Student: The target is the bacterial large ribosomal subunit protein uL18: MKRLFNPTKNKLRQARHSRVRADVKGTAQTPRLSVFRSLKKISAQLIDDDKGQTLCAADGSQIKEKKAEGYGGKAAQSFLTGKLLAEKAQKKNIVKIVFDRGGYKYHGRVKALAEGARAGGLQF

The starting binder is a nanobody: EVQLLESGGGLVQPGGSLRLSCAASGFTISSYTSSWVRQAPGKGPEWVSAIGFFLGTTDYADSVKGRFTISRDNSKNTLYLQMNSLRAEDTAVYYCAKTDYEGGRAYAYRGQGTLVTVSS

Predicted starting complex, target first:
Amino acid sequence: MKRLFNPTKNKLRQARHSRVRADVKGTAQTPRLSVFRSLKKISAQLIDDDKGQTLCAADGSQIKEKKAEGYGGKAAQSFLTGKLLAEKAQKKNIVKIVFDRGGYKYHGRVKALAEGARAGGLQF
Amino acid sequence: EVQLLESGGGLVQPGGSLRLSCAASGFTISSYTSSWVRQAPGKGPEWVSAIGFFLGTTDYADSVKGRFTISRDNSKNTLYLQMNSLRAEDTAVYYCAKTDYEGGRAYAYRGQGTLVTVSS
């Protein structure tokens, strides 16, 4: 005997789970912006999930400037890292991306990176 | 108001070199990511190289890596492409281009192009 689910409940749970994965899937035309953050590091990648390929990446260690408008310290580094990622994306004619919050909350350095990417012209 | 004017093309033998220039007016070249695109006779456009608006990072098509160098001179508002070790397959009209990401839209601007012919 097949187990009978309540289609609305099961559909909602699977939709939430699928929506998370669907919301973070990238393509060559609209890649996924994935953030890595630790106490010492911040970096980001644009990923084509169809090919499993990183299209470009930016590392906060490449940023020596300690100040950006409205930001100081690690937040400034994060903002400028996002701006650098946007620079690299523009060189590949990439405008639209899907931002992947992953397991990070949208605040602090993750937010600063996203705002830097937007300041550099990425759309999300 | 935005204008891009390519120059420096010509006839060159295989193994030779050329330097292309792209004079920009109506905007500051260093505020935008700039690129070189080429179109060979009877073929579609092919991206060649780009230089970024922020740190000036550079990127190249695999077919030109190690032979071509993109650069810019901000005091002259001019983009360059140094082409060395030219091959017959590099024959094309070369365009400089910039992409503008204003108002939520991307715009590509290019000039009229300059012809490079690589032939014995």

How does it sit on the target?

Tutor: The structures and binding outcomes here are all computed, not measured. Numbering is sequential along each chain, with no antibody scheme. The binder's CDR2 lies against a target helix, with Phe53, Phe54 and Leu55 covering its surface and the loop's backbone hydrogen-bonding to target Glu87. Binder Thr33 in CDR1 meets target Gln90, while CDR3 reaches the target's loop residues Val95 and Gln123. This design is our incumbent, the best so far, on which each mutant is built and against which it is judged.

Student: What does p.Ala50Gln in CDR2 do?

Tutor: The mutant is predicted to bind more weakly. Binder Ala50 only grazes target Lys91, and with glutamine the nanobody has no reliable placement, so its new contacts are unknown. There may be too little room for a longer, polar side chain.

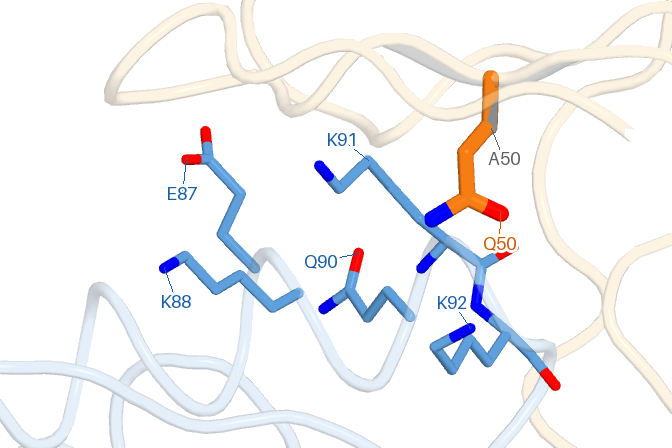
The p.Ala50Gln edit is overlaid on the incumbent's pose, with the old side chain gray, the new one orange, and target residues including Gln90 and Lys91 blue. Each close-up shows one of several predicted models, with close polar atoms joined by dashes; the text follows the consensus of the predictions, so the two can differ.

Student: And p.Phe53Ser, in the same loop?

Tutor: It is also predicted to bind more weakly. The binder's Phe53 ring rests against target Lys83, Ala86, Glu87, Gln90 and Gly120. The mutant's position is uncertain, but a small, polar serine probably cannot cover that broad patch.

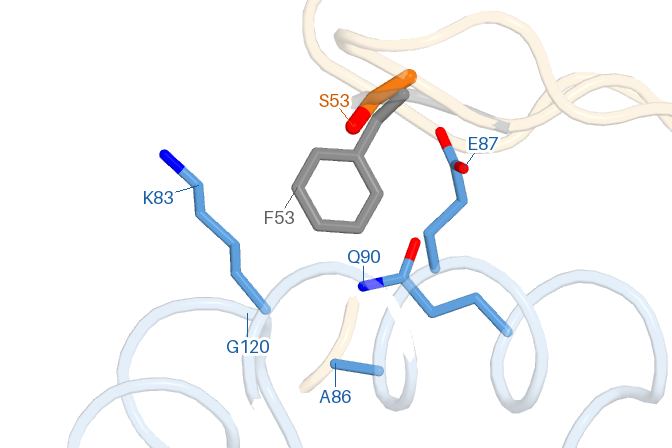
The p.Phe53Ser edit is overlaid on the incumbent's pose beside target Lys83, Ala86, Glu87, Gln90 and Gly120.

Student: How does p.Thr57Arg in CDR2 fare?

Tutor: Arginine gives a nanobody predicted to bind more weakly. Binder Thr57 hydrogen-bonds to target Glu87 and Lys91, which suits a hydroxyl that can both donate and accept. Arginine might seem a good partner for the glutamate, but no dependable pose emerges. Its length, or its positive charge near the lysine, could be the obstacle.

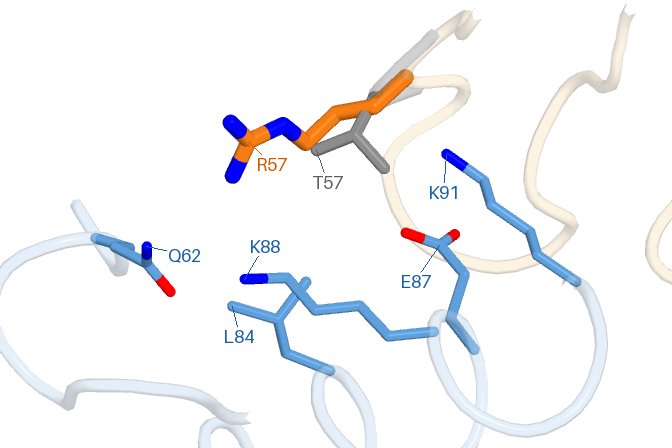
The p.Thr57Arg edit appears with target Glu87, Lys88 and Lys91.

Student: What about p.Thr33Val in CDR1 together with p.Phe54Leu in CDR2?

Tutor: The double mutant is predicted to bind more weakly, and its interface is unresolved. In the incumbent, Thr33 hydrogen-bonds to target Gln90, while binder Phe54 lies against target Ile63, Leu80, Lys83, Leu84 and Glu87. Valine lacks the hydroxyl, and leucine offers less hydrophobic surface than the ring. Either loss could matter, and this mutant cannot separate them.

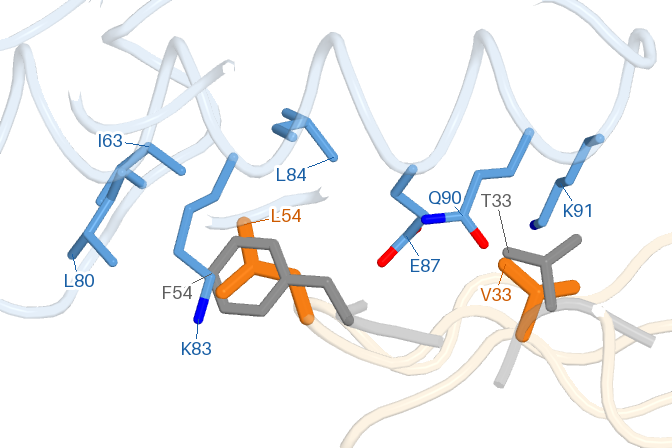
The p.Thr33Val and p.Phe54Leu edits appear with target Ile63, Leu80, Leu84 and Gln90.

Student: What happens with p.Thr57Val?

Tutor: This mutant is predicted to bind more weakly. Valine is close to threonine in shape but cannot make its side-chain hydrogen bonds to target Glu87 and Lys91. That suggests the hydroxyl matters, although there is no trustworthy mutant pose to confirm it.

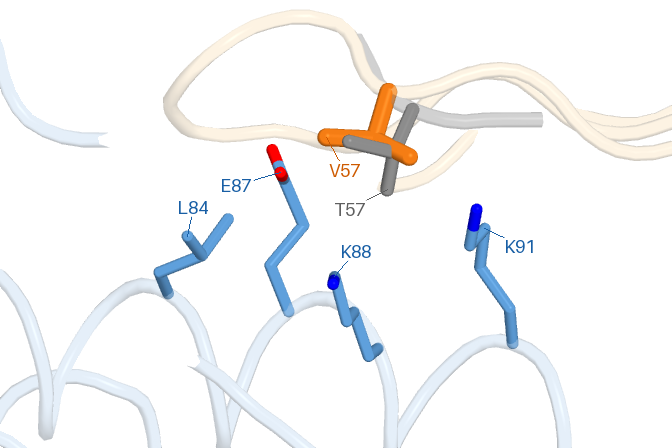
The p.Thr57Val edit is shown near target Leu84, Glu87, Lys88 and Lys91.

Student: And p.Asp59Gly, further along CDR2?

Tutor: With glycine there, the nanobody is predicted to bind more weakly. Binder Asp59 touches target Lys91, placing a negative charge near a positive one. The mutant cannot be placed with confidence, but losing that side chain plausibly costs both contact and attraction.

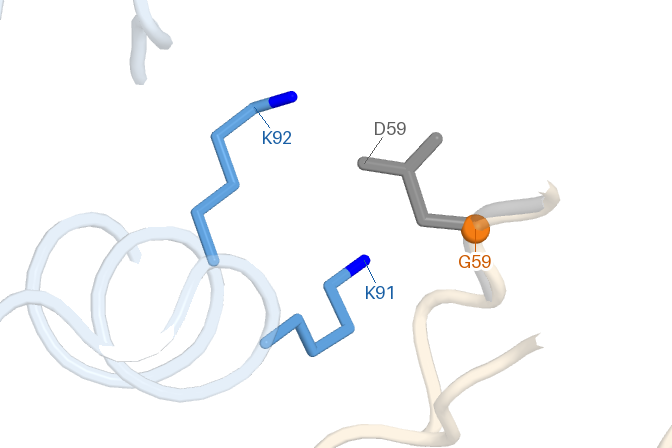
The p.Asp59Gly edit is overlaid on the incumbent's pose beside target Lys91 and Lys92.

Student: In CDR3, what does p.Tyr101Asp do?

Tutor: It is predicted to bind more weakly than the incumbent. Binder Tyr101 leans on target Gln90, Val95 and Gly121. Where aspartate would sit is unclear, but a short, charged group seems a poor substitute for a ring on this partly nonpolar surface.

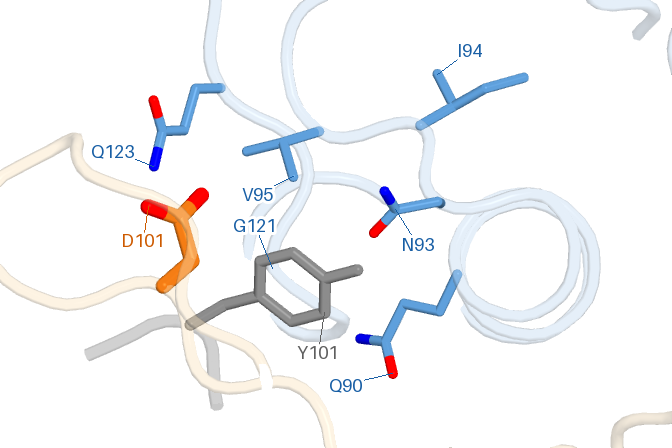
The p.Tyr101Asp edit is overlaid on the incumbent's pose near target Gln90, Val95 and Gly121.

Student: How about p.Asp59Ala?

Tutor: Again the mutant is predicted to bind more weakly, with no settled pose. Alanine does not loosen a backbone as glycine does, so flexibility alone is unlikely to explain both results. Their shared loss is the carboxylate beside target Lys91.

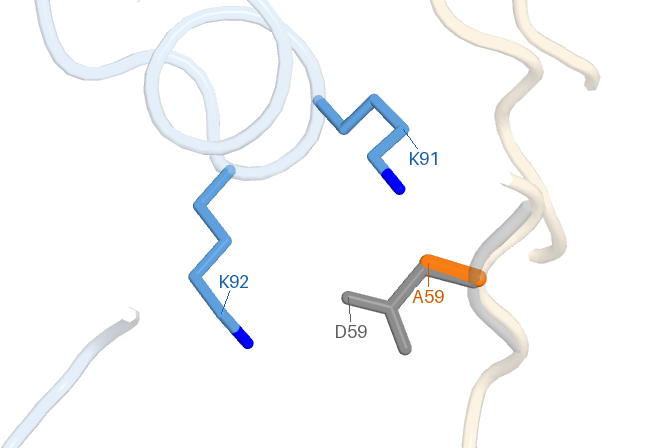
The p.Asp59Ala edit is overlaid on the incumbent's pose with target Lys91 and Lys92.

Student: And p.Phe53Gly?

Tutor: That nanobody is predicted to bind more weakly. Glycine leaves no side chain to cover the target patch around Ala86 and Gly120, and the new contacts cannot be read reliably. Like serine, it could in principle keep the backbone hydrogen bond to target Glu87, so both results point toward the missing ring.

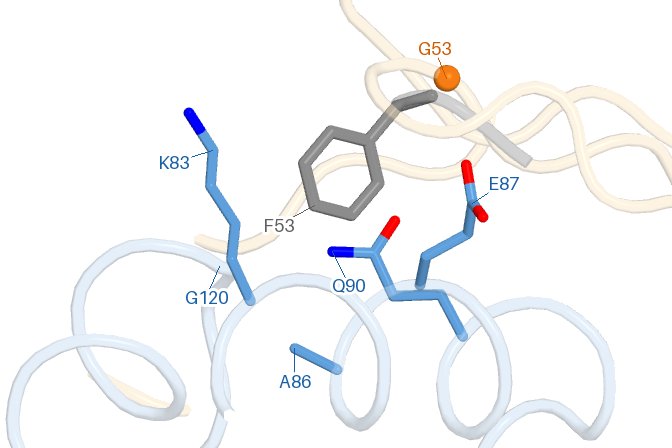
The p.Phe53Gly edit is overlaid on the incumbent's pose among target Lys83, Ala86, Glu87, Gln90 and Gly120.

Student: What comes of pairing p.Tyr32His in CDR1 with p.Tyr101Phe in CDR3?

Tutor: This mutant is predicted to bind more tightly and becomes the incumbent, carrying both edits forward. Binder position 32 has no consistent target contact before or after. The pose shifts, and binder Phe101 keeps the contacts with target Gln90 and Val95 while exchanging Gly121 for Asn93. Set beside the aspartate result, this suggests that a ring suits the site and the hydroxyl is dispensable, but neither edit can be credited alone.

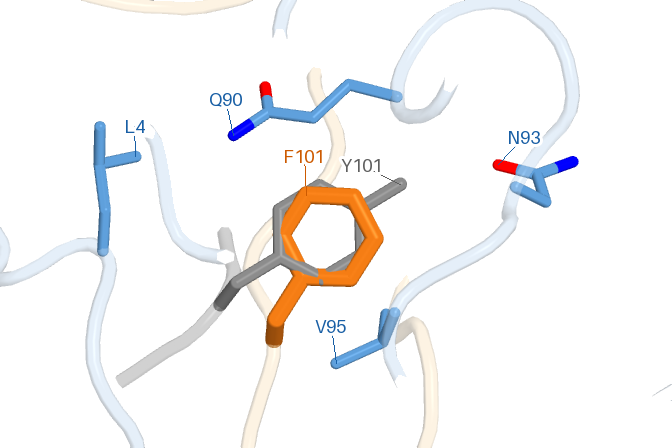
The p.Tyr101Phe edit is shown with the old binder laid onto the new pose, near target Gln90, Asn93 and Val95.

Student: What does p.Asp100Thr in CDR3 do?

Tutor: It is predicted to bind more tightly, so the edit joins the incumbent. Neither aspartate nor threonine holds a lasting contact with the target here, so the contacts do not explain the gain. Removing a charge might change how the loop settles, but that is conjecture.

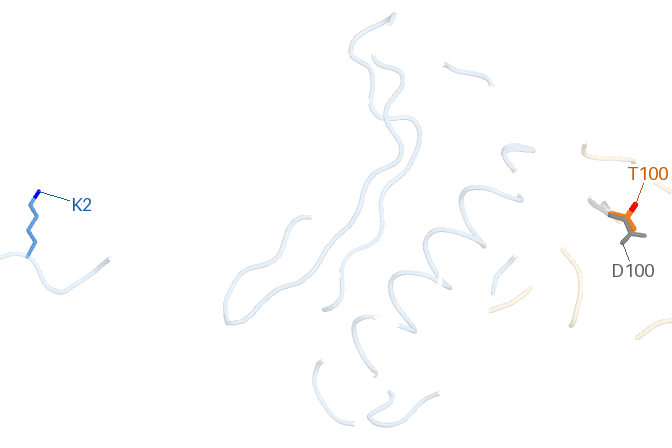
The p.Asp100Thr edit appears with target Lys2.

Student: And p.Ser34Met in CDR1?

Tutor: With methionine, the nanobody is predicted to bind more tightly, and this edit is kept too. Again, neither side chain steadily engages the target. This position commonly points into a nanobody's core, so methionine might support CDR1 from beneath.

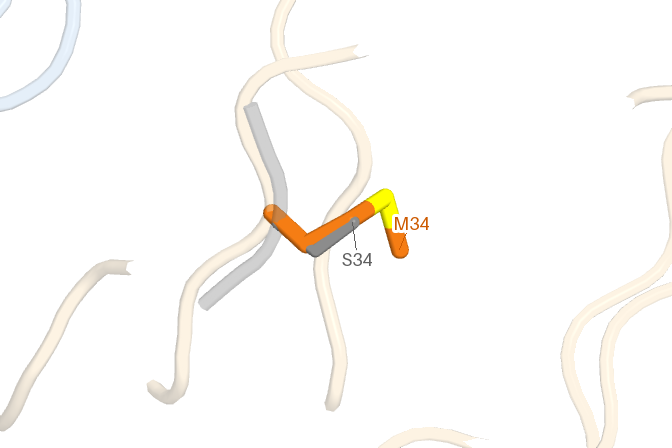
The p.Ser34Met edit is shown with no target residue close enough to draw.

Student: How does p.Thr57Tyr fare on this incumbent?

Tutor: It is predicted to bind far more weakly. The incumbent's Thr57 hydrogen-bonds to target Glu87 and Lys91 through both backbone and side chain, and nestles against the glutamate. The mutant has no credible pose. Tyrosine keeps a hydroxyl but carries it much further out, so together with arginine and valine it suggests that the site needs a residue both compact and able to hydrogen-bond.

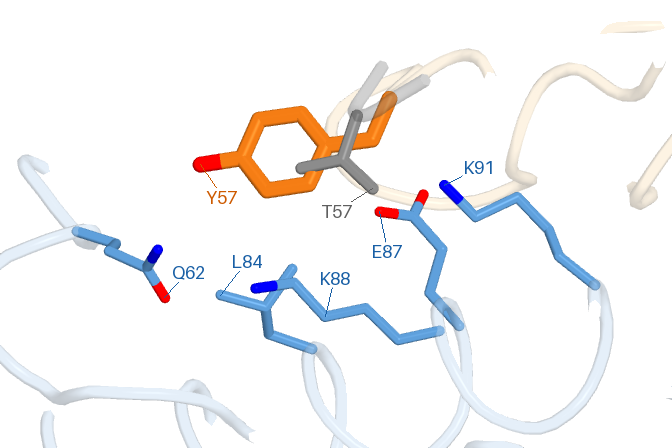
The p.Thr57Tyr edit appears with target Gln62, Leu84, Glu87, Lys88 and Lys91.

Student: What about p.Ala106Gly in CDR3?

Tutor: The mutant is predicted to bind more weakly, so alanine stays. Binder Ala106 touches target Asn93, whereas glycine makes no persistent contact. Elsewhere, binder Thr33 loses its contact with target Lys91, and binder Thr57 its backbone hydrogen bond to target Glu87. The methyl group may therefore help seat the wider interface.

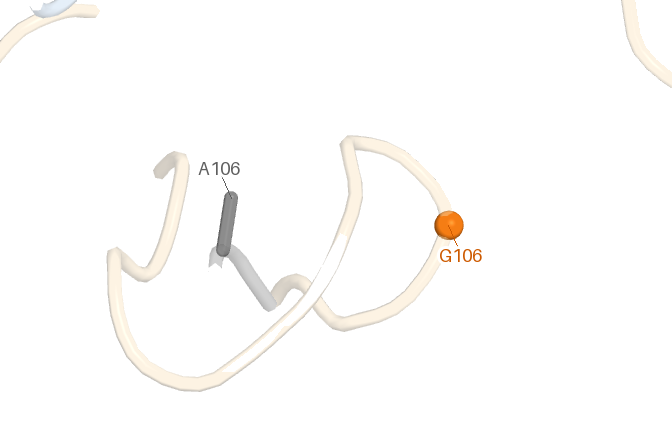
The p.Ala106Gly edit is shown with the old binder laid onto the new pose and no target residue near enough to draw.

Student: And p.Leu55Val with p.Gly56Asn, both in CDR2?

Tutor: Together they give a mutant predicted to bind far more weakly, with no clear placement. Binder Leu55 rests on target Leu84, and the backbones of both edited residues hydrogen-bond to target Glu87 in the incumbent. Valine is shorter and branches near the backbone, while asparagine has less conformational freedom than glycine. Either could distort the turn, and their effects cannot be separated.

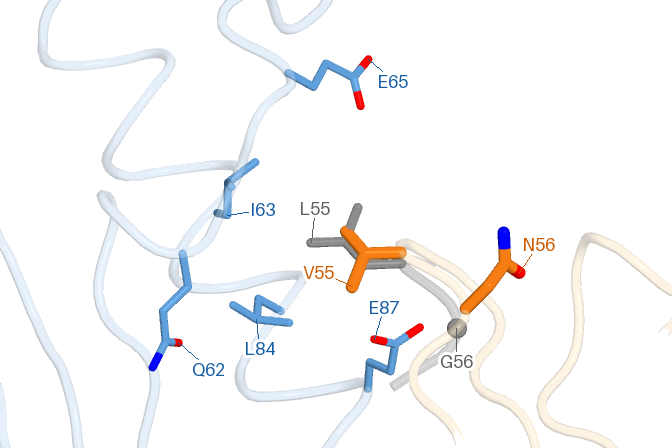
The p.Leu55Val and p.Gly56Asn edits appear with target Ile63, Leu84 and Glu87.

Student: Which design is best overall?

Tutor: The incumbent carrying p.Tyr32His, p.Ser34Met, p.Asp100Thr and p.Tyr101Phe: EVQLLESGGGLVQPGGSLRLSCAASGFTISSHTMSWVRQAPGKGPEWVSAIGFFLGTTDYADSVKGRFTISRDNSKNTLYLQMNSLRAEDTAVYYCAKTTFEGGRAYAYRGQGTLVTVSS

It is predicted to bind far more tightly than the start, with moderate confidence in its modelled interface.

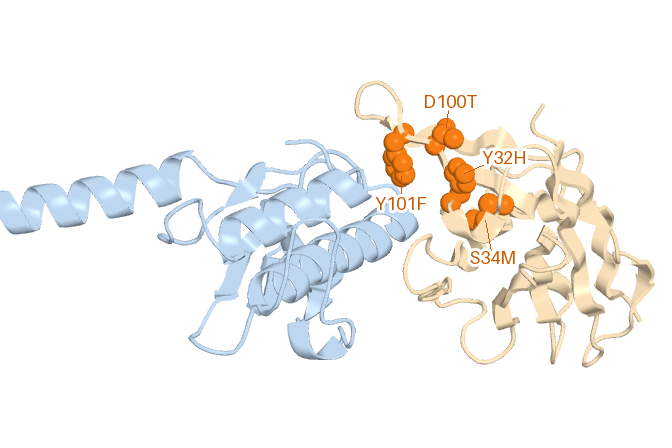
The whole final complex shows the target in pale blue, the binder in pale orange, and side chains that differ from the start as orange spheres.

Student: So what does this target want from a binder?

Tutor: The predictions favor a CDR2 whose backbone, from Phe53 through Thr57, hydrogen-bonds to target Glu87. They favor an aromatic ring at binder position 53, a compact hydroxyl at 57, a small residue at 50, and an acid at 59, which forms a salt bridge with target Lys91 in the final design. Binder Thr33, Phe54, Leu55 and Gly56 also look worth keeping, though they are only tested in pairs.

In CDR3, they favor a ring at 101 against target Gln90 and Val95, and alanine at 106 against target Asn93, with the binder's Gly104 backbone bonding to target Gln123. Binder Met34 and Thr100 help without steady contact, while the contribution of His32 is unknown. The predictions argue against shrinking the contact rings, crowding positions 50 and 57, removing the hydroxyl or acid facing target Lys91, and reshaping the CDR2 turn.